The target is an ATP-grasp domain-containing protein from Eisenbacteria bacterium.

Target sequence: MPMPSSTIHLVKPNEEGSTFGLTIVHEWAALPAAFTEAARYGNEILIEAFIEGRELTVAVMGNRALPIVEIRPKSGFYDYEAKYTAGRSEYFCPADLPEPLAEQIRELGLKASQVLDCRGVTRVDFRLDARDRAWCLEVNTIPGMTPTSLVPMAAKAAGLSYEDVVQRMLDLAIEEARRRRLVVARP

Starting binder sequence: MDDEFELAREIRNIERQFERLGLFPYVEQIFKYLLEGWDDGDPDAARRIVKRIQRRLKKELEEAD

Here is the predicted structure of the unmutated complex.
Amino acid sequence: MPMPSSTIHLVKPNEEGSTFGLTIVHEWAALPAAFTEAARYGNEILIEAFIEGRELTVAVMGNRALPIVEIRPKSGFYDYEAKYTAGRSEYFCPADLPEPLAEQIRELGLKASQVLDCRGVTRVDFRLDARDRAWCLEVNTIPGMTPTSLVPMAAKAAGLSYEDVVQRMLDLAIEEARRRRLVVARP
Amino acid sequence: MDDEFELAREIRNIERQFERLGLFPYVEQIFKYLLEGWDDGDPDAARRIVKRIQRRLKKELEEAD
Repeated sequence: MPMPSSTIHLVKPNEEGSTFGLTIVHEWAALPAAFTEAARYGNEILIEAFIEGRELTVAVMGNRALPIVEIRPKSGFYDYEAKYTAGRSEYFCPADLPEPLAEQIRELGLKASQVLDCRGVTRVDFRLDARDRAWCLEVNTIPGMTPTSLVPMAAKAAGLSYEDVVQRMLDLAIEEARRRRLVVARP
Repeated sequence: MDDEFELAREIRNIERQFERLGLFPYVEQIFKYLLEGWDDGDPDAARRIVKRIQRRLKKELEEAD
């Protein structure tokens, strides 16, 4: 399968928190120059795939995927500078997506959580490219849980209070403890 | 009686009940809800959450016996 034209790479020094020497590479031919620039700032170089598109997240509580949250930079496009400027993101929940696509993405979030055998509340982060393909970037098994975090935000869109989310987390923990008492022996 | 002392006692009781029920793997997430970030200044929400947890744990402990 050929790579989509929206696939790019972040080339950066393998050092925490630095933006020096960072290059966004849109073509393979530009990779050597990006590598040279990153090497000016460190001895180890990290190359990451970077997929352009809408940033989406799906919270999964047990076997239930919650409404999709879209994270946008306030400029209307994910901006690398906005990542380093506090307060430059907006949140939309439910994300403005055609329902068939939203259902597909929620299903992918649920499957990602199930494949990794996640048993509580997880958050699955996606990038949606220009061809409406969802790319799973990360599964967070200990997502932020303050009242303004993404999981409670998605839960609120589903009519669940913050207290309901806490109640569900507790119920899931108890179900897992009971299951372990019944299934601890090897198959 | 000081409301802060009563809340702290209730939280310690919840922690002991988590240990009794073997819920330790999930304690960190729940205590994040209890201990972190009531930025909106809704102290009654914290008390409601504690009461919900206490009710659920009491039921579970009674059924476990």

All structures and binding effects described here were computed rather than measured.

The first candidate combined Leu21Lys and Arg52Ser in the binder and was a predicted regression from the starting design. Leu21, in the binder's first helix, had only grazed the target's Ala177. Arg52, in the third helix, had rested against the target's Glu163 and formed a salt bridge with Asp164. Serine is too short to replace that reach and carries no charge, while lysine put a charge where a nonpolar side chain had been. The model could not place this candidate reliably, so neither mutation could be singled out, and both were dropped.

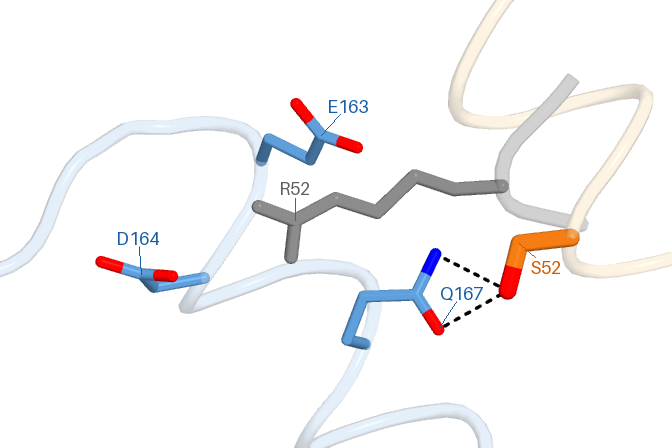
Arg52Ser beside the target's Glu163, Asp164 and Gln167, with the old side chain in gray, the new one in orange and target residues in blue. Dashes in these pictures mark polar contacts in a single prediction; a bond that most other predictions lack is treated as absent in the text.

Gly37Ser with Arg52Ala had a large predicted effect on target engagement, improving it over the starting design. Gly37, in the second helix, had brushed the target's Pro147, and serine there made no lasting contact. Ala52 gave up the salt bridge and lay against the target's Val166 instead.

The whole binder also shifted. Its Tyr26 reached the target's Ala177, and its Tyr33 gained a hydrogen bond to the backbone of the target's Pro143. Meanwhile, binder Phe18 left target Leu170, and binder Leu23 left target Ala173 and Ile174. Removing the long arginine may have let the helices settle more favorably, although serine's greater helix propensity compared with glycine could also have helped. The pair was carried forward as the running best.

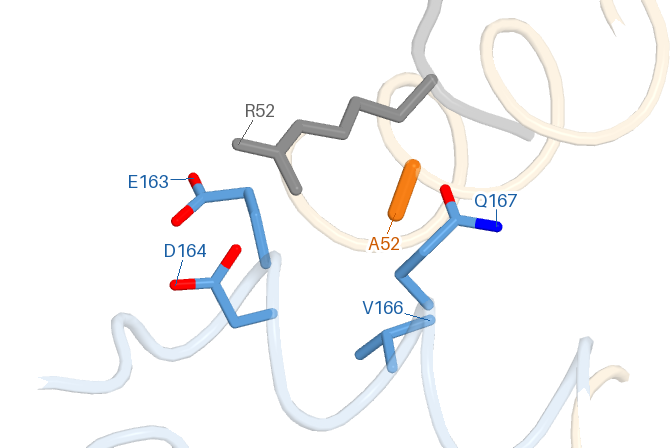
Arg52Ala with the target's Glu163, Asp164, Val166 and Gln167.

The predicted outcome of Ala52Ser with Arg56Lys was a large loss, and the running best stood. Ala52 had supplied a small nonpolar contact with the target's Val166. Arg56, a helical turn away, had stretched along the target's Gln167, Leu170 and Ile174 and paired with Asp171, despite the like charge of Arg178 nearby. The candidate had no dependable bound position. A hydroxyl may be unwelcome beside Val166, and lysine lacks arginine's broad, flat hydrogen-bonding group. Serine at 52 had now appeared in two poorer candidates, but each time with another mutation, so its own role remained uncertain.

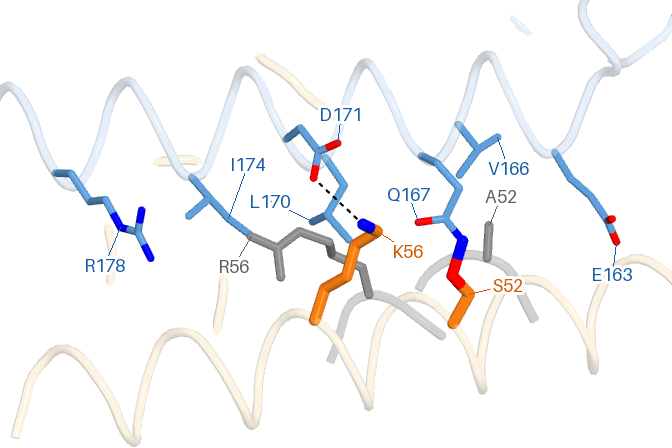
Arg56Lys and Ala52Ser among the target's Glu163, Val166, Gln167, Leu170, Asp171, Ile174 and Arg178.

Next came Tyr26Phe and Ile30Tyr, both in the second helix, which amounted to a large predicted regression from the running best. Tyr26 had lain across the target's Ala173, Glu176, Ala177 and Arg180, and Ile30 had covered its Met169 and Leu170. No trustworthy complex emerged, and the pair was discarded. A tyrosine ring may have been too bulky for the space at 30. Phenylalanine at 26 also removed a polar group from a site edged by charged residues, and the two effects could not be separated.

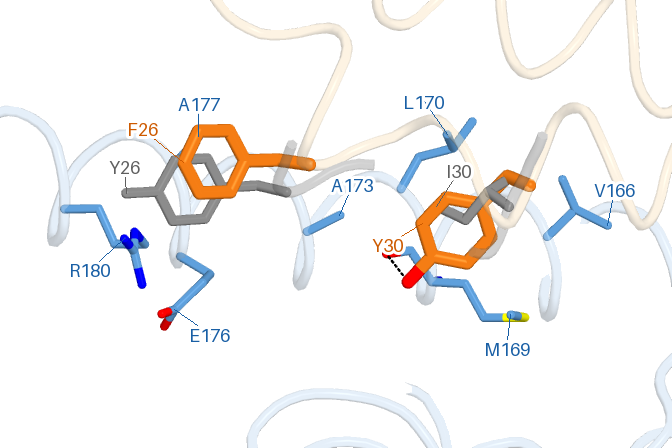
Tyr26Phe and Ile30Tyr facing the target's Val166, Met169, Leu170, Ala173, Glu176, Ala177 and Arg180.

With Tyr26Leu and Tyr33His, predicted engagement was greatly reduced relative to the running best. Besides the broad contact made by Tyr26, this disturbed Tyr33, which had nestled against the target's Ile142, Met145 and Met169 while hydrogen bonding to the Pro143 backbone. Leucine offers no flat ring, and histidine is shorter and more polar than tyrosine, so either could plausibly have cost contact surface. The binding arrangement was too uncertain to show which mattered, and both tyrosines were retained.

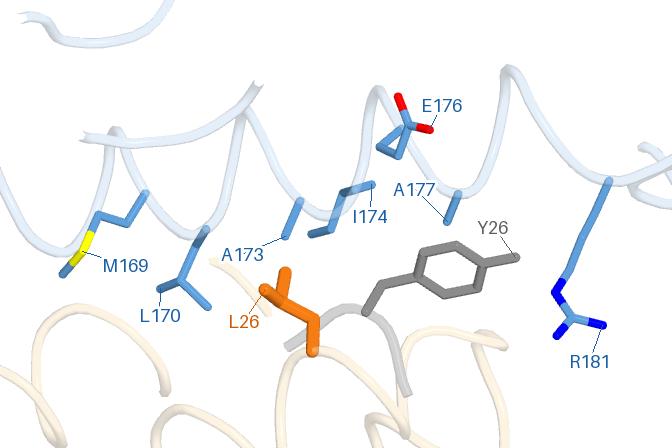
Tyr26Leu, with the variant overlaid on the earlier design's pose, near the target's Met169, Leu170, Ala173, Ile174, Glu176, Ala177 and Arg181.

The outcome of Ile53Leu, in the third helix, was a predicted improvement. Both side chains sat against the target's Leu170, and the only added contact was between the binder's Glu60 and the target's Ile174. The contacts alone explained little. Leucine branches farther from the backbone and generally suits a helix better than isoleucine, which may have eased the fit at this hydrophobic spot. Leu53 joined the running best.

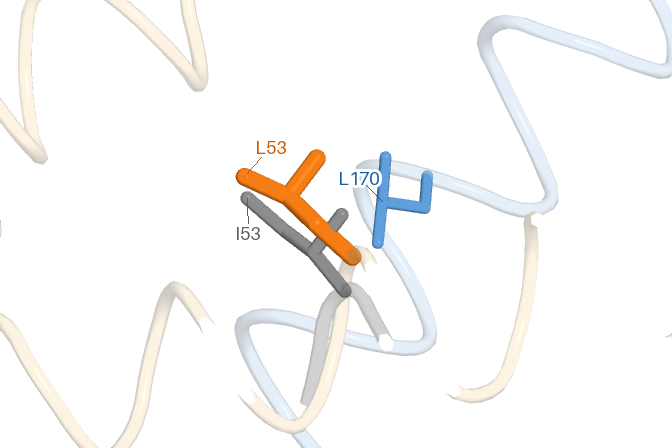
Ile53Leu against the target's Leu170.

Arg48Ile, set against the running best, was a predicted improvement and was carried forward. Arg48, earlier in the third helix, had leaned on the target's Tyr162 and Glu163 and made a salt bridge with the latter. Isoleucine lost the bridge but kept both neighbors and added the target's Val166. The binder's Ala45 also came against target Tyr162, while binder Ala52 eased away from target Val166 and binder Glu60 from target Ile174. The likely lesson was that compact nonpolar contact here was worth more than a charge pair, which has to compete with water.

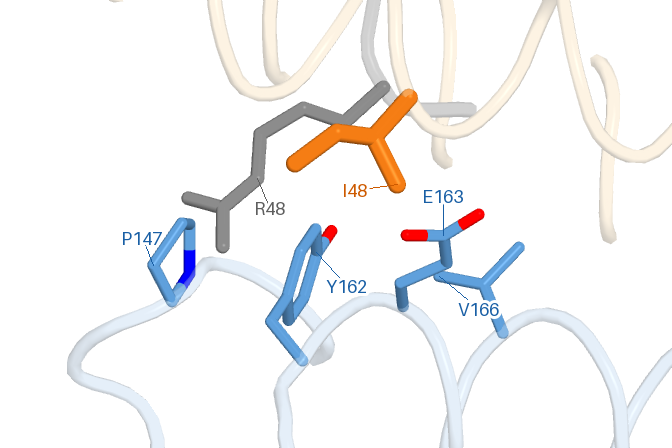
Arg48Ile with the target's Pro147, Tyr162, Glu163 and Val166.

Tyr26Trp left predicted engagement comparable to the running best. Tryptophan covered the target's Glu176, Ala177 and Arg180 just as tyrosine had, and the binder's Val27 picked up the target's Ile174. The site apparently had room for a larger aromatic side chain without rewarding it. Both residues combine a flat face with a hydrogen-bond donor, which may suit this partly charged surface. Tyr26 stayed.

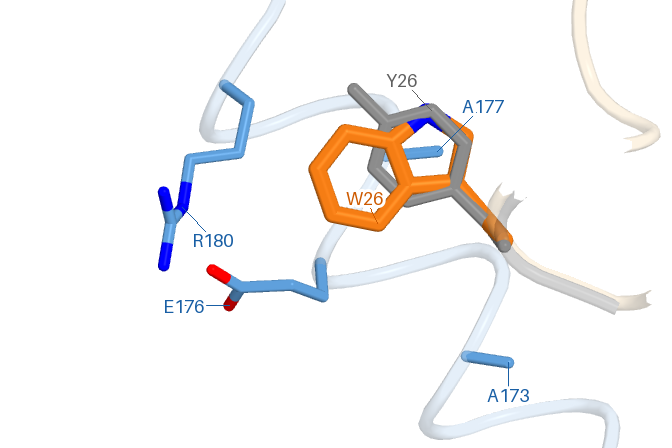
Tyr26Trp beside the target's Ala173, Glu176, Ala177 and Arg180.

For Glu60Asp, toward the end of the third helix, the predicted outcome was essentially no change. The shorter acid still formed a salt bridge with the target's Arg178, although the binder's Ala45 lost its contact with the target's Tyr162 elsewhere. Side-chain length seemed to matter little at this edge of the interface, and Glu60 was kept.

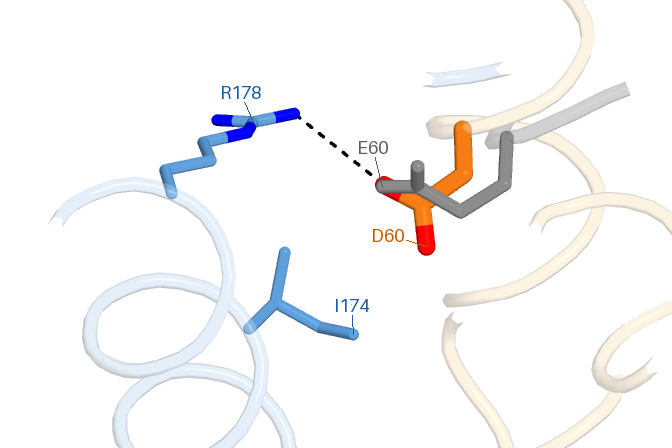
Glu60Asp near the target's Ile174 and Arg178.

Ala52Val and Glu63Ala together made a predicted improvement on the running best. By this stage Ala52 only skimmed the target's Val166, Gln167 and Leu170. Valine met all of them properly and reached Glu163 too, and the binder's Lys51 moved against that glutamate to form a salt bridge. Ala63, near the binder's C-terminus, surrendered a salt bridge with the target's Arg178 and made no consistent contact. Better filling of the space at 52 was the more obvious explanation, but it was not tested alone. Both mutations entered the running best.

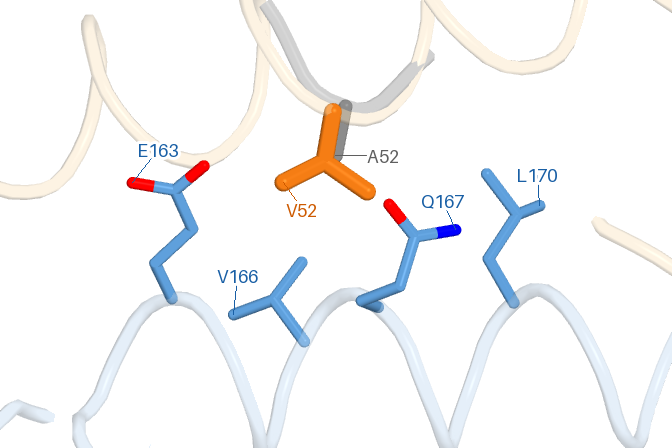
Ala52Val with the target's Glu163, Val166, Gln167 and Leu170.

The effect of Ile30Thr on predicted engagement was negligible. Isoleucine had touched the target's Met169 and Leu170, whereas the smaller threonine held only Met169. Elsewhere, the binder's Val27 and Glu60 took up contact with the target's Ile174 as binder Leu23 released it, and binder Val52 lost target Glu163. Threonine shares isoleucine's branching and keeps a methyl group, which may have sufficed alongside these adjustments. Ile30 remained in the running best.

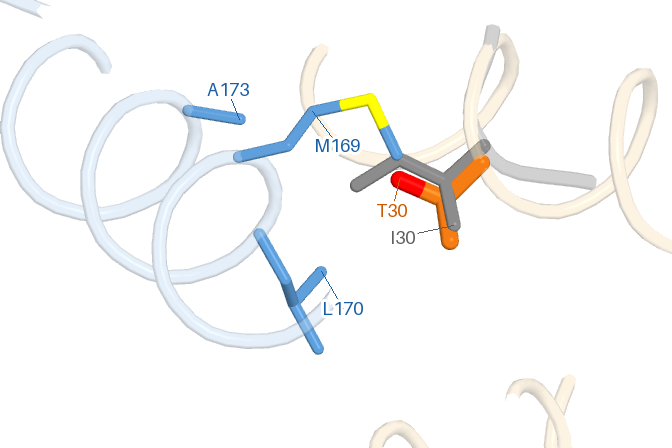
Ile30Thr facing the target's Met169, Leu170 and Ala173.

The outcome of Lys51Glu was likewise no appreciable change in predicted engagement, and it was not adopted. Lysine had rested on the target's Glu163 and paired with its charge, while glutamate made no persistent contact with the target. Since even a charge reversal was tolerated, this salt bridge probably contributed little, perhaps because the side chain could turn toward solvent.

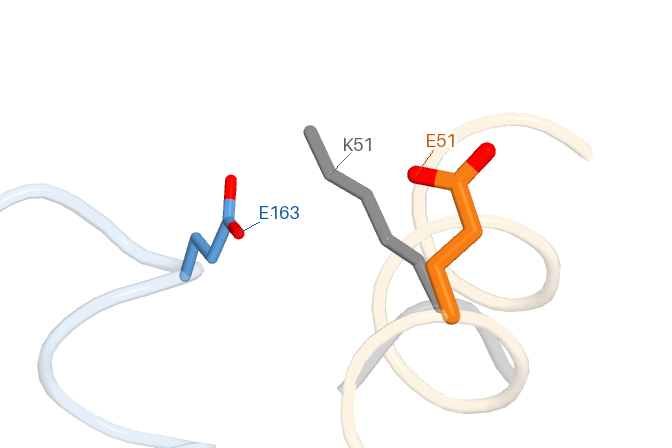
Lys51Glu beside the target's Glu163.

Asp42Gln, in the loop before the third helix, came out about level with the running best in the predictions. Aspartate had been at the fringe of the target's Pro147, and the longer, neutral glutamine reached its Thr146. The binder's Glu60 gained target Ile174, but binder Leu23 lost that residue, and the backbone of binder Leu21 lost its hydrogen bond to target Arg181. The new loop contact brought no net benefit, so Asp42 stayed.

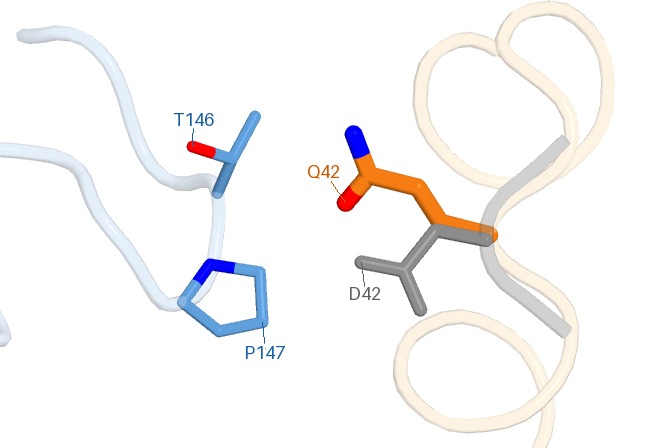
Asp42Gln near the target's Thr146 and Pro147.

Under Leu53Lys with Glu60Pro, predicted engagement fell far below the running best. Leu53 had sat against the target's Leu170, while Glu60 by now only brushed its Ile174 and Arg178. The model found no convincing placement for the candidate. Lysine introduced a charge at a hydrophobic contact, and proline, which cannot donate a backbone hydrogen bond, could have distorted the third helix. Either might account for the result, and neither was kept.

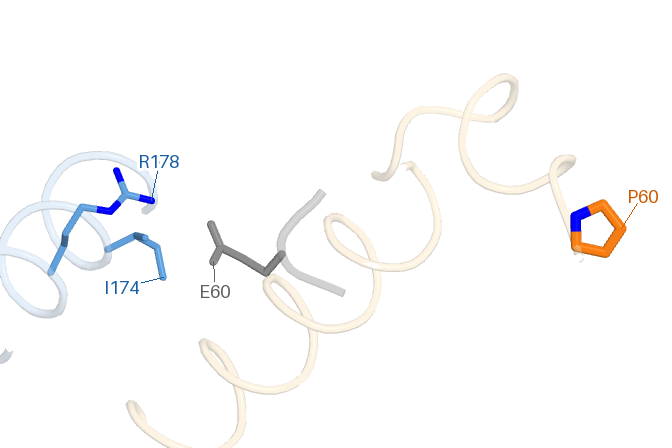
Glu60Pro, with the variant overlaid on the earlier design's pose, beside the target's Ile174 and Arg178.

The predicted outcome of Leu23Ser, at the start of the second helix, was a loss, leaving the running best unchanged. Leucine had contacted the target's Ile174, and serine made no stable contact in its place. The binder's Leu21 backbone also lost its hydrogen bond to target Arg181, and binder Tyr26 came away from target Glu176 and Arg180. The Ile174 contact and that hydrogen bond had both lapsed with Asp42Gln at no evident cost. This suggested that leucine's bulk mattered in part by keeping this end of the helix, including Tyr26, seated.

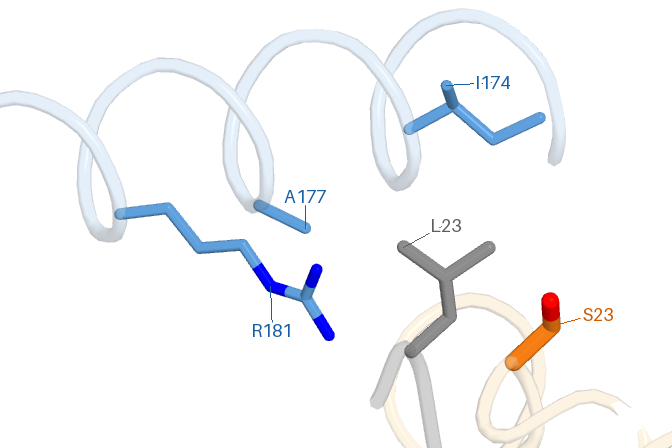
Leu23Ser with the target's Ile174, Ala177 and Arg181.

The best design overall was therefore the candidate that added Ala52Val and Glu63Ala. Relative to the start it carried Gly37Ser, Arg48Ile, Arg52Val, Ile53Leu and Glu63Ala. Its predicted engagement was far better, and its interface was modelled with confidence.

Final binder sequence: MDDEFELAREIRNIERQFERLGLFPYVEQIFKYLLESWDDGDPDAARIIVKVLQRRLKKELEAAD

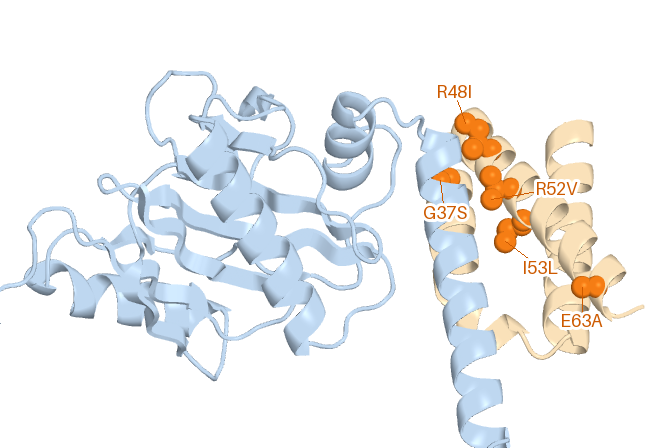
The whole final complex, with the target in pale blue, the binder in pale orange and side chains that differ from the start as orange spheres.

Taken together, the predictions favored a binder whose second and third helices covered the target's helical surface from Tyr162 to Arg181, particularly its nonpolar Val166, Met169, Leu170 and Ile174. On the binder's third helix, they favored compact hydrophobic side chains: isoleucine at 48 against target Tyr162, valine at 52 and the untested Ile49 against target Val166, and leucine at 53 against target Leu170. Binder Arg56, paired with target Asp171, looked worth keeping, though it was never changed alone. The salt bridges from binder positions 48, 51, 52 and 63 appeared dispensable.

On the second helix, the predictions favored keeping leucine at 23, tyrosine or tryptophan at 26, and a modest branched residue, isoleucine or threonine, at 30. Tyr33, also never changed alone, bridged to the target's loop at Ile142, Pro143 and Met145. Binder positions 42 and 51 accepted the polar replacements tried, and 60 accepted either acid.

The clearest thing to avoid was serine in place of the binder's Leu23. The predictions also disfavored, though only in paired mutations, lysine at 21, 53 or 56, phenylalanine or leucine at 26, tyrosine at 30, histidine at 33, serine at 52 and proline at 60.